# Mutating a minibinder against a Bacillaceae cupin protein

The starting design is a 64-residue minibinder that sets three strands and a helix against its target, a cupin domain-containing protein from Bacillaceae. All structures and binding outcomes here are computed predictions, not measurements.

Target sequence: MKLFRFAQEEGTLITQYDSHFKMTKLLANTGDVHMSCMYVNSGDCIGTHETTVPQLFLVVQGEGIVRGSDKQEMRVKAGEAAFWKAGEYHAARSETGMMAIVIEGLDIKPDQFMKEFLPTPTPETSLY

Starting binder: RDIELYLANLDSEESRRSFRRFIRERRRELRRRGISATIEIVLEIPAAPGSSDVTVIVFEIIEN

In silico complex, binder last:
């Protein structure tokens, strides 16, 4: 599992056509992608199995916890994304609720466009 | 076909107007260049319930 930032401060200022707004490129793919909108309610969880294709999980509202094949749980918030490669165990949950955009495609490579970051482990990983 | 995905954060009326102008001019340019492409605004997501600040998701699809 890799984590990426796409928050406004990471965005590119668009000046083409005398424009003035920030935008982030998320992917370029030769071929189709699947997109879904996921609402993870307070106390809900999703995933719990291996992905069949690469998956990008873009948090756009709220915050949650994501987990990959190493079973280490990582905190994500609005403006942050998780990426799971094909065949990787994946899970997500939220205690307070979050909304995410899920993108699936064979050749998505988020590291080409977004800045990767190292997560801060959850407090439970620091006990004992 | 080639698919590009973009996300824009629009935190003011000025940025929203600028974004709408950008999409219009981008579509016009692609037509002028004879590029078979579609630009779709797929989602408009408020930063919070009732907020005027929005996140938009845009596909640009180029037919080969």
């Amino acid at each position: 599992m890799k984590l990426f930032r796409f928050a406004q401060e990471e965005g590119t200022l668009i000046t083409q056509y005398d424009s003035h707004f920030k935008m982030t490129k998320l992917l370029a793919n030769t071929g189709d992608v699947h997109m879904s909108c996921m609402y993870v309610n307070s106390g809900d969880c999703i995933g719990t199995h291996e992905t069949t294709v690469p998956q990008l999980f873009l948090v756009v509202q709220g915050e949650g916890i994501v987990r990959g094949s190493d079973k280490q749980e990582m905190r994500v918030k609005a403006g942050e994304a998780a990426f799971w490669k094909a065949g990787e165990y994946h899970a997500a949950r939220s205690e307070t609720g979050m909304m995410a955009i899920v993108i699936e495609g064979l050749d998505i490579k988020p590291d080409q466009f977004m800045k990767e970051f190292l997560p801060t482990p959850t407090p439970e990983t620091s006990l004992y | 076909r080639d698919i590009e995905l973009y996300l824009a954060n629009l935190d003011s009326e000025e940025s929203r107007r600028s974004f709408r102008r950008f999409i219009r001019e981008r579509r016009r340019e692609l037509r002028r260049r004879g590029i078979s492409a579609t630009i779709e605004i797929v989602l408009e997501i408020p930063a919070a319930p009732g907020s005027s600040d929005v996140t938009v998701i845009v596909f640009e699809i180029i037919e080969n």

The binder's first strand runs alongside target residues K22 to N29, pairing with them through backbone hydrogen bonds as strands do in a β-sheet. From this strand, L5 reaches the target's L26, L27 and I103, while E4 forms a salt bridge with target K25.

The binder's helix covers the target's I14 to M23 stretch, where binder F22 meets the aromatic rings of target Y17 and F21. The second and third strands rest on a largely hydrophobic target surface that includes V33, M35, V60, M99 and I101.

Each round mutates the running best, which is initially this starting design.

## Round 1: D2L and F59P

Binder D2, at the start of the first strand, hydrogen-bonds to target T30, and F59, in the third strand, lies against target V33 and M35. The D2L/F59P variant's predicted affinity for the target decreases sharply.

No reliable bound pose emerges. Proline lacks the backbone NH used in sheet pairing, which makes F59P a reasonable suspect, but this round cannot separate the mutations.

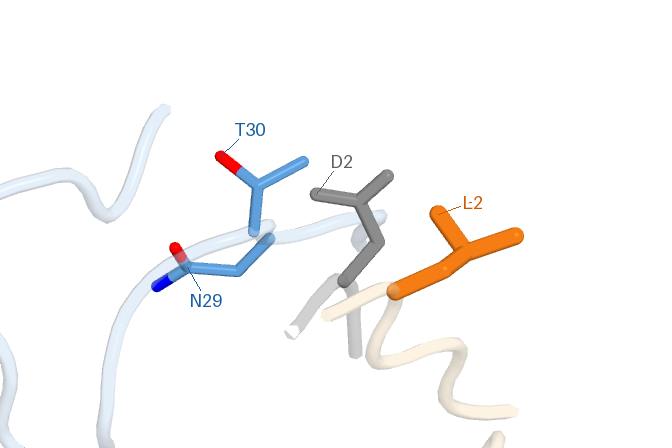
D2L beside target N29 and T30, with the old side chain in gray, the new one in orange and target residues in blue. Only one of the repeated predictions is pictured each time, with dashes for its possible hydrogen bonds; the text follows the consensus of the predictions, so the two can differ.

## Round 2: N9T

Binder N9, in the first strand, touches target Q8 and shares a backbone hydrogen bond with target K22. The prediction flags N9T as probably far looser than the running best.

The variant cannot be placed confidently, so contacts offer no explanation. Threonine generally suits strands, but its branch at the β-carbon, next to the backbone, may fit this site poorly.

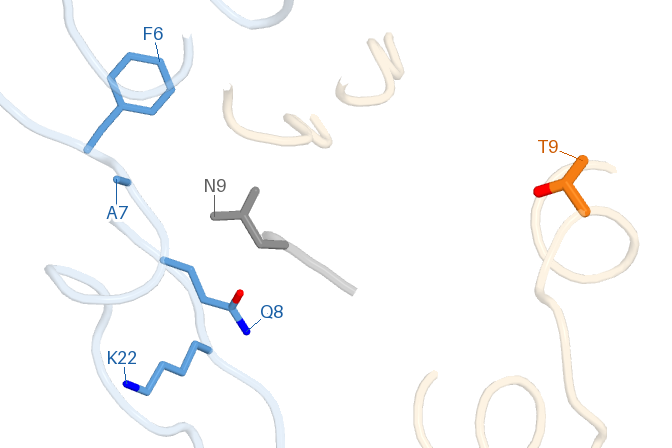
N9T overlaid on the earlier design's pose, with target F6, A7, Q8 and K22.

## Round 3: N9T and F59L

N9T, beside target Q8 and K22, now comes with F59L, which replaces the ring resting on target V33 and M35. In predicted binding, this variant is severely impaired.

Its position on the target is again uncertain. Since N9T alone produces a large drop, we learn little about leucine at position 59.

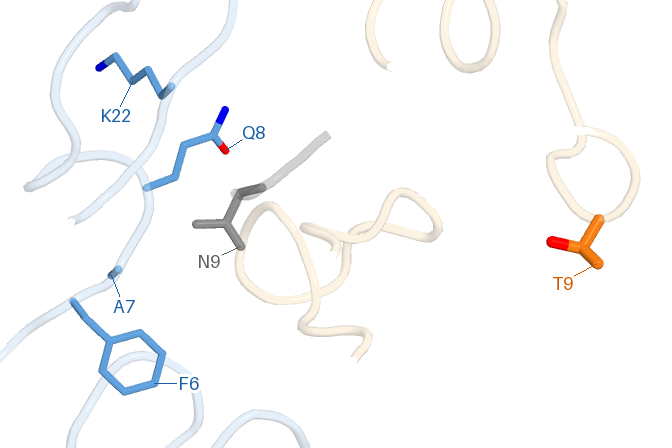
N9T from the double mutant, laid onto the earlier pose near target F6, A7, Q8 and K22.

## Round 4: A8L and I45L

Binder A8, in the first strand, contacts target F21 and M23, while I45, in the second, contacts target V60, Q61 and M99. With leucine at both positions, modelled affinity falls relative to the running best.

L8 keeps alanine's partners, but L45 retains only M99, and the backbone bond from binder N9 to target K22 disappears. Extra bulk at position 8 might displace the strand, or leucine's shape might suit position 45 less well. Neither effect is isolated.

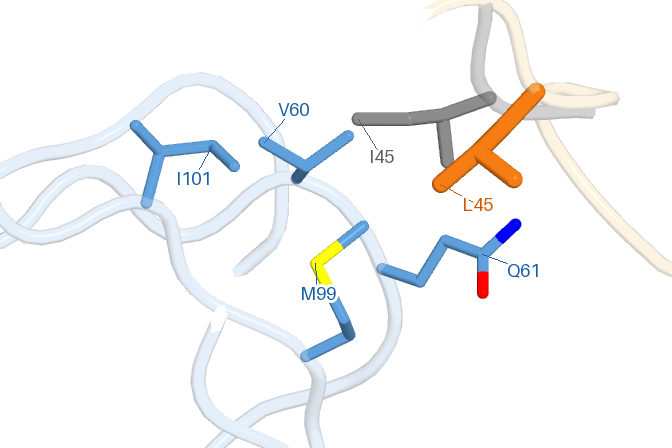
I45L among target V60, Q61, M99 and I101.

## Round 5: F22M

The binder's helix places F22 among target I14, Y17, S19, F21 and M23. The F22M change seems to hurt predicted binding.

Methionine reaches only Y17 and F21. It is still hydrophobic, but a thin, flexible chain probably cannot fill the space that a broad ring occupies.

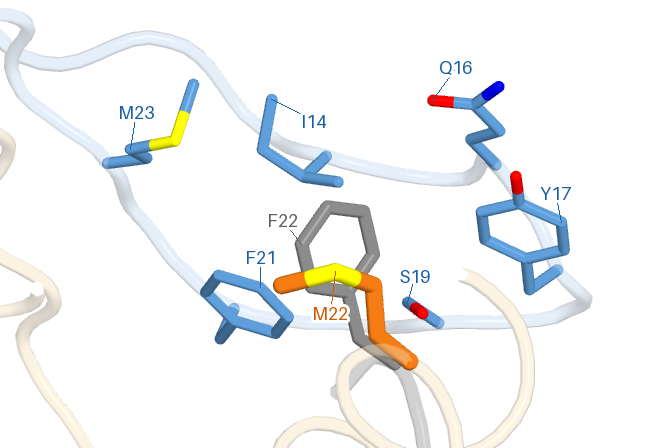
F22M with target I14, Q16, Y17, S19, F21 and M23.

## Round 6: F22L

F22L puts a branched aliphatic side chain in place of the same ring, which spans target I14, Y17, S19, F21 and M23. The variant's computed affinity decreases.

Leucine touches only target F21. Together with the methionine result, this suggests that the site rewards size and shape as well as hydrophobicity.

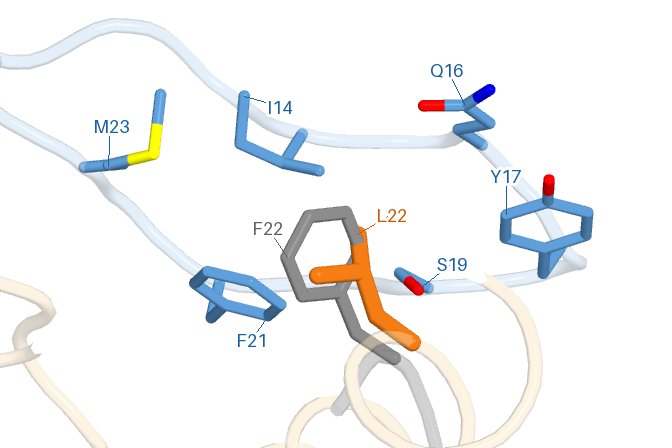
F22L with target I14, Q16, Y17, S19, F21 and M23.

## Round 7: D2N and N9Q

D2N removes the charge from the binder residue that bonds to target T30, and N9Q lengthens the amide side chain beside target Q8. The pair is predicted to bind much more loosely than the running best.

The variant has no dependable bound arrangement to inspect. Both substitutions look conservative, and this result alone cannot assign the loss to either.

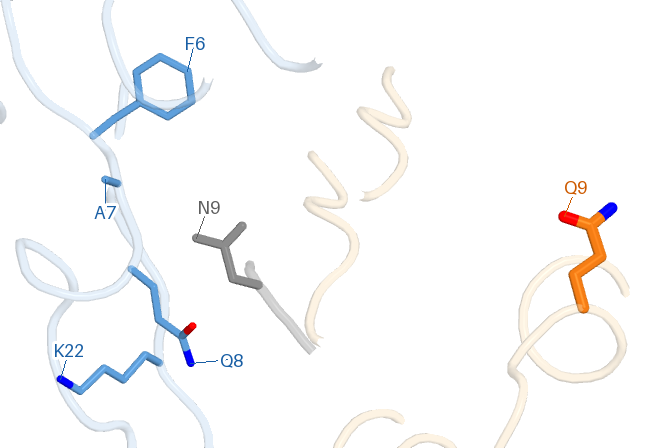
N9Q superimposed on the earlier design's pose, with target F6, A7, Q8 and K22.

## Round 8: D2L

On its own, D2L exchanges the binder's hydrogen-bond partner for target T30 for a nonpolar side chain. Predicted binding is essentially unchanged, and the starting design stays the running best.

L2 now leans on target A28, so new packing may offset the lost bond. This also points to F59P as the likelier cause of the drop in round 1.

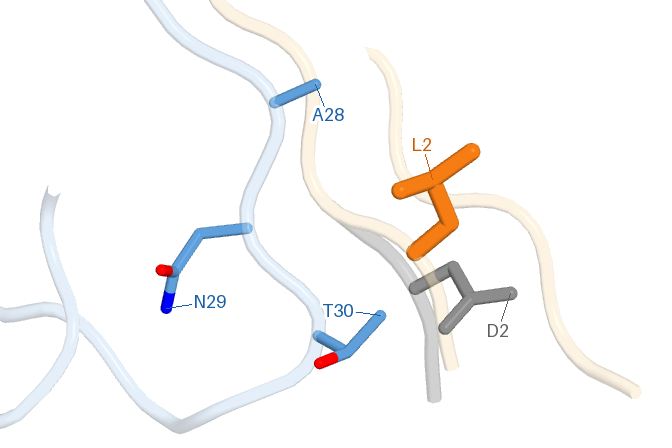
D2L next to target A28, N29 and T30.

## Round 9: N9Q

N9Q alone adds a methylene group to the binder residue that touches target Q8 and pairs with the backbone of target K22. Modelled affinity roughly matches the running best, and the mutation is not carried forward.

Glutamine preserves both interactions and adds a hydrogen bond to the backbone of target F6, although binder L5 loses its packing against target L26. Position 9 thus appears to accept either amide more readily than threonine. The drop in round 7 probably reflects D2N or the combination.

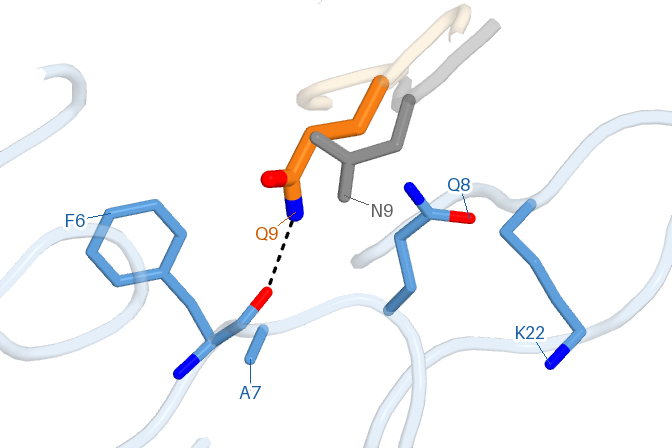
N9Q beside target F6, A7, Q8 and K22.

## Round 10: F22E and F59H

Both mutations make a binder phenylalanine more polar: F22 in the site around target Y17 and F21, and F59 on target V33 and M35. Together they seem to hurt predicted binding badly.

E22 still touches Y17 and F21 and hydrogen-bonds to target S19, but it loses target I14 and M23. H59 makes no consistent contact. Partly burying a charge and giving up hydrophobic packing could both contribute.

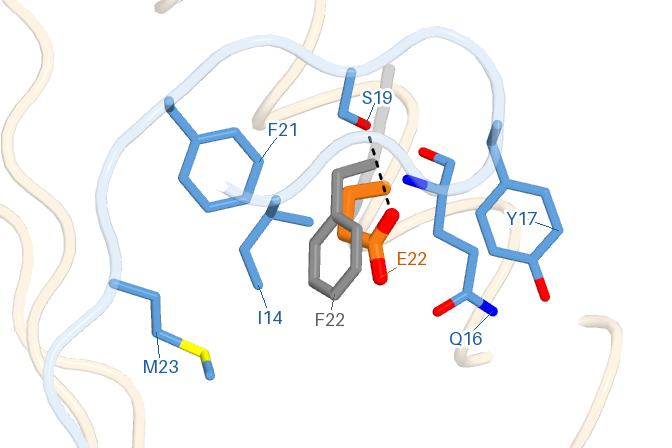
F22E with target I14, Q16, Y17, S19, F21 and M23.

## Round 11: D2L and L7I

D2L again replaces the aspartate bonded to target T30. L7I alters a first-strand residue that lies against target F6 and L26 and pairs with the backbone of target T24. The variant's predicted affinity increases, and it becomes the running best with both mutations.

L2 settles on target A28, while I7 keeps leucine's partners. Because D2L alone is neutral, L7I is the likelier source of the gain. The contacts do not show why, but isoleucine's preference for β-strands may steady the pairing.

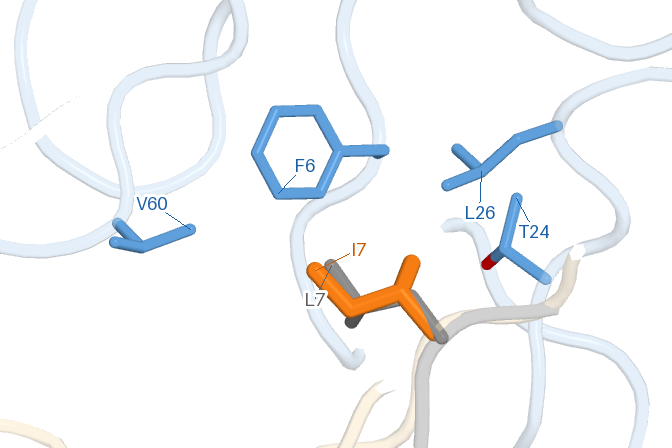
L7I among target F6, T24, L26 and V60.

## Round 12: L5N and S15L

Binder L5 pairs with the backbone of target L26 and L27 and nestles against those residues and target I103. S15, in the helix, only grazes target H20 and F21. The prediction marks L5N/S15L as probably far looser than the running best.

No convincing complex forms in the model. Placing a polar amide in a hydrophobic patch is the more obvious liability, though an effect of S15L cannot be excluded.

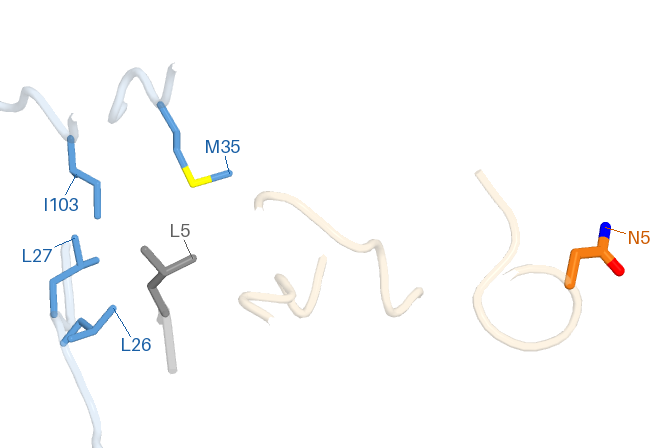
L5N laid onto the earlier design's pose, with target L26, L27, M35 and I103.

## Round 13: F19L

F19, in the binder's helix, rests against target F21. In predicted binding, the F19L variant is improved, so this mutation joins D2L and L7I in the running best.

Leucine keeps the F21 contact. Elsewhere, binder N9 gains a hydrogen bond to the backbone of target F6, I45 reaches target I101 and I57 reaches target M35, while binder F22 loses target M23. The smaller side chain may let the whole binder settle more comfortably.

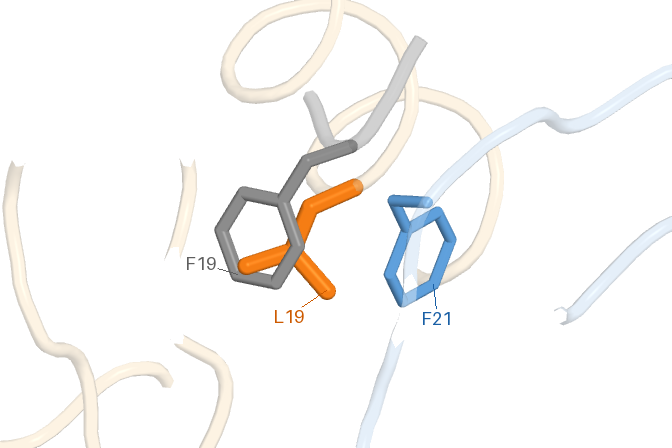
F19L beside target F21.

## Round 14: I7L

I7L restores the binder's original residue at the position facing target F6 and L26 and bonded to the backbone of target T24. Computed affinity decreases relative to the running best, so isoleucine stays.

Leucine makes the same contacts, although neighboring A8 loses target M23. This reversal isolates position 7 and supports isoleucine's contribution, plausibly through strand preference or a subtly better fit.

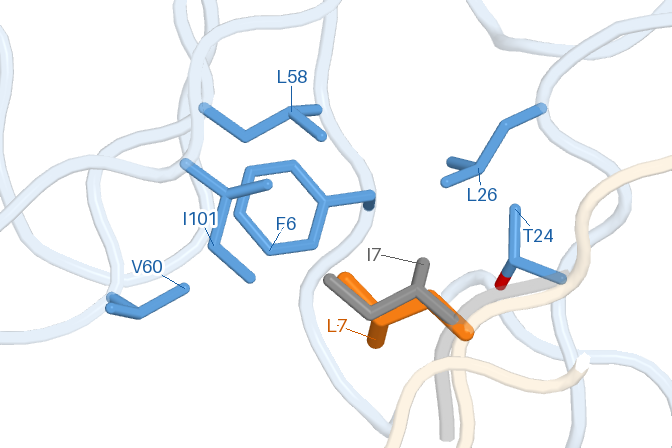
I7L with target F6, T24, L26, L58, V60 and I101.

## Round 15: E25Y

Binder E25 lies on the helix, against target Y17. The E25Y change appears to weaken predicted binding.

Tyrosine still touches Y17 and finds no additional partner. Contacts along the binder's first strand shift, with gains and losses that give no clear explanation.

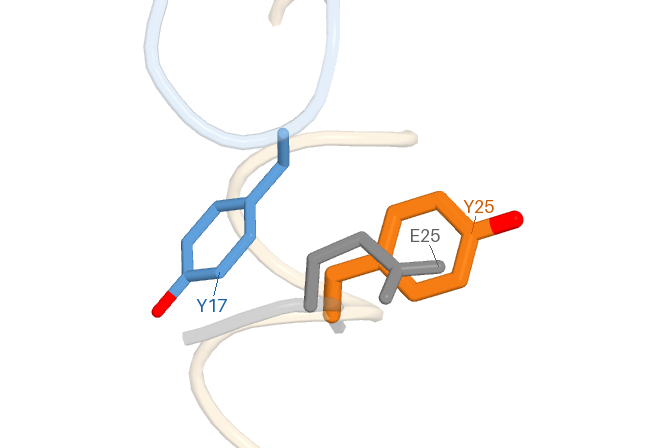
E25Y beside target Y17.

## Round 16: E25L

E25L replaces the same glutamate, next to target Y17, with a nonpolar side chain that has no ring. The variant's expected affinity decreases.

Leucine maintains the Y17 contact, but binder N9 loses its bond to target F6, and I45 trades target I101 for Q61. Glutamate may be useful because it tolerates solvent and could stabilize the helix through nearby binder arginines, a charge pairing that neither leucine nor tyrosine offers.

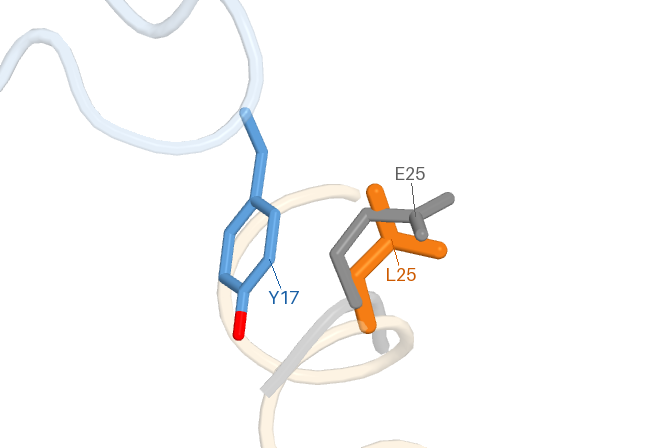
E25L beside target Y17.

## Round 17: T55F

Binder T55, in the third strand, only brushes target V60. The prediction flags T55F as probably much looser than the running best.

Phenylalanine reaches target F6, V60, A78 and G79, yet binder L2 loses target A28 and N9 loses its bond to target F6. The ring may be crowding the interface and disturbing the first strand. Touching more of the target does not guarantee a better fit.

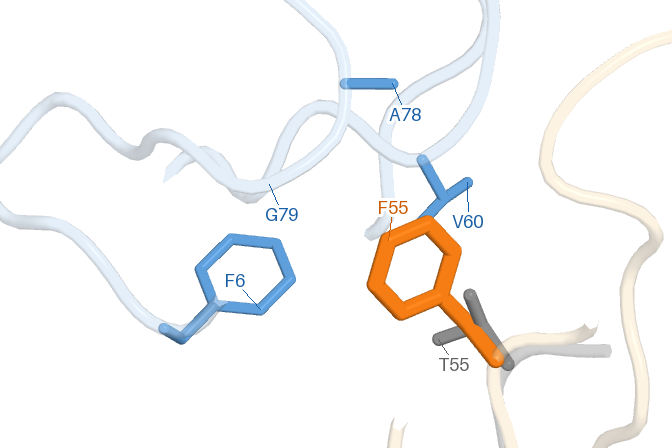
T55F among target F6, V60, A78 and G79.

## Round 18: E25W

E25W puts the largest aromatic side chain where the binder's glutamate meets target Y17. Modelled binding is impaired.

Tryptophan keeps that contact and the others are unchanged, so contacts do not explain the loss. Tyrosine, leucine and tryptophan all fall short here, consistent with a role for glutamate's charge or polarity.

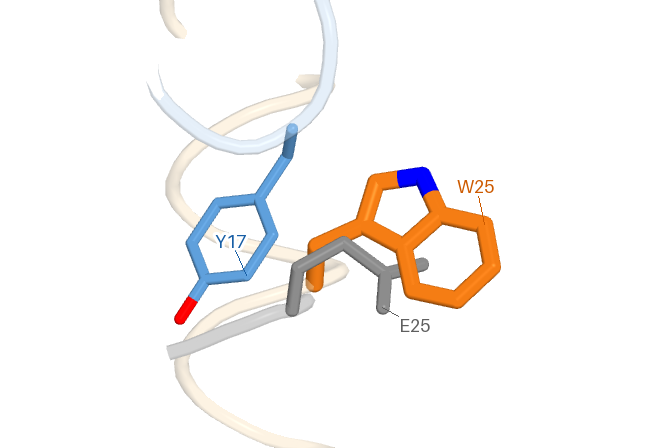
E25W beside target Y17.

## The final design: D2L, L7I and F19L

The best design overall is the one from round 13. It is predicted to bind better than the start, and its interface is modelled with confidence.

Final binder: RLIELYIANLDSEESRRSLRRFIRERRRELRRRGISATIEIVLEIPAAPGSSDVTVIVFEIIEN

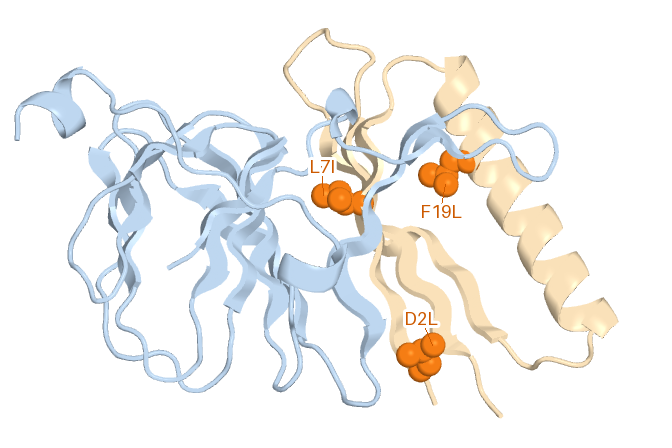
The final complex, with the target in pale blue, the binder in pale orange and the side chains changed by D2L, L7I and F19L as orange spheres.

## What this target wants from a binder

The predictions favor a binder strand that pairs with the target's backbone around T24 to N29 and covers the adjacent hydrophobic residues. Binder L5 sits on target L26, L27 and I103, and isoleucine is preferred to leucine at position 7, against target F6 and L26. Position 9 accepts asparagine or glutamine, and position 2 accepts aspartate or leucine.

On the helix, they favor phenylalanine at position 22 beside target Y17 and F21, leucine over phenylalanine at 19, and glutamate at 25. In the final model, the binder's aliphatic V42, L43, I45 and I57 cover the target surface around M35, V60, M99 and I101, though none is tested alone.

The clearest things to avoid are threonine at position 9, methionine or leucine at 22, large hydrophobic residues at 25 and phenylalanine at 55. Proline in the third strand, a polar residue at 5, a charge at 22, asparagine at 2 and leucine at 8 or 45 also deserve caution, although the predictions against them come only from paired mutations.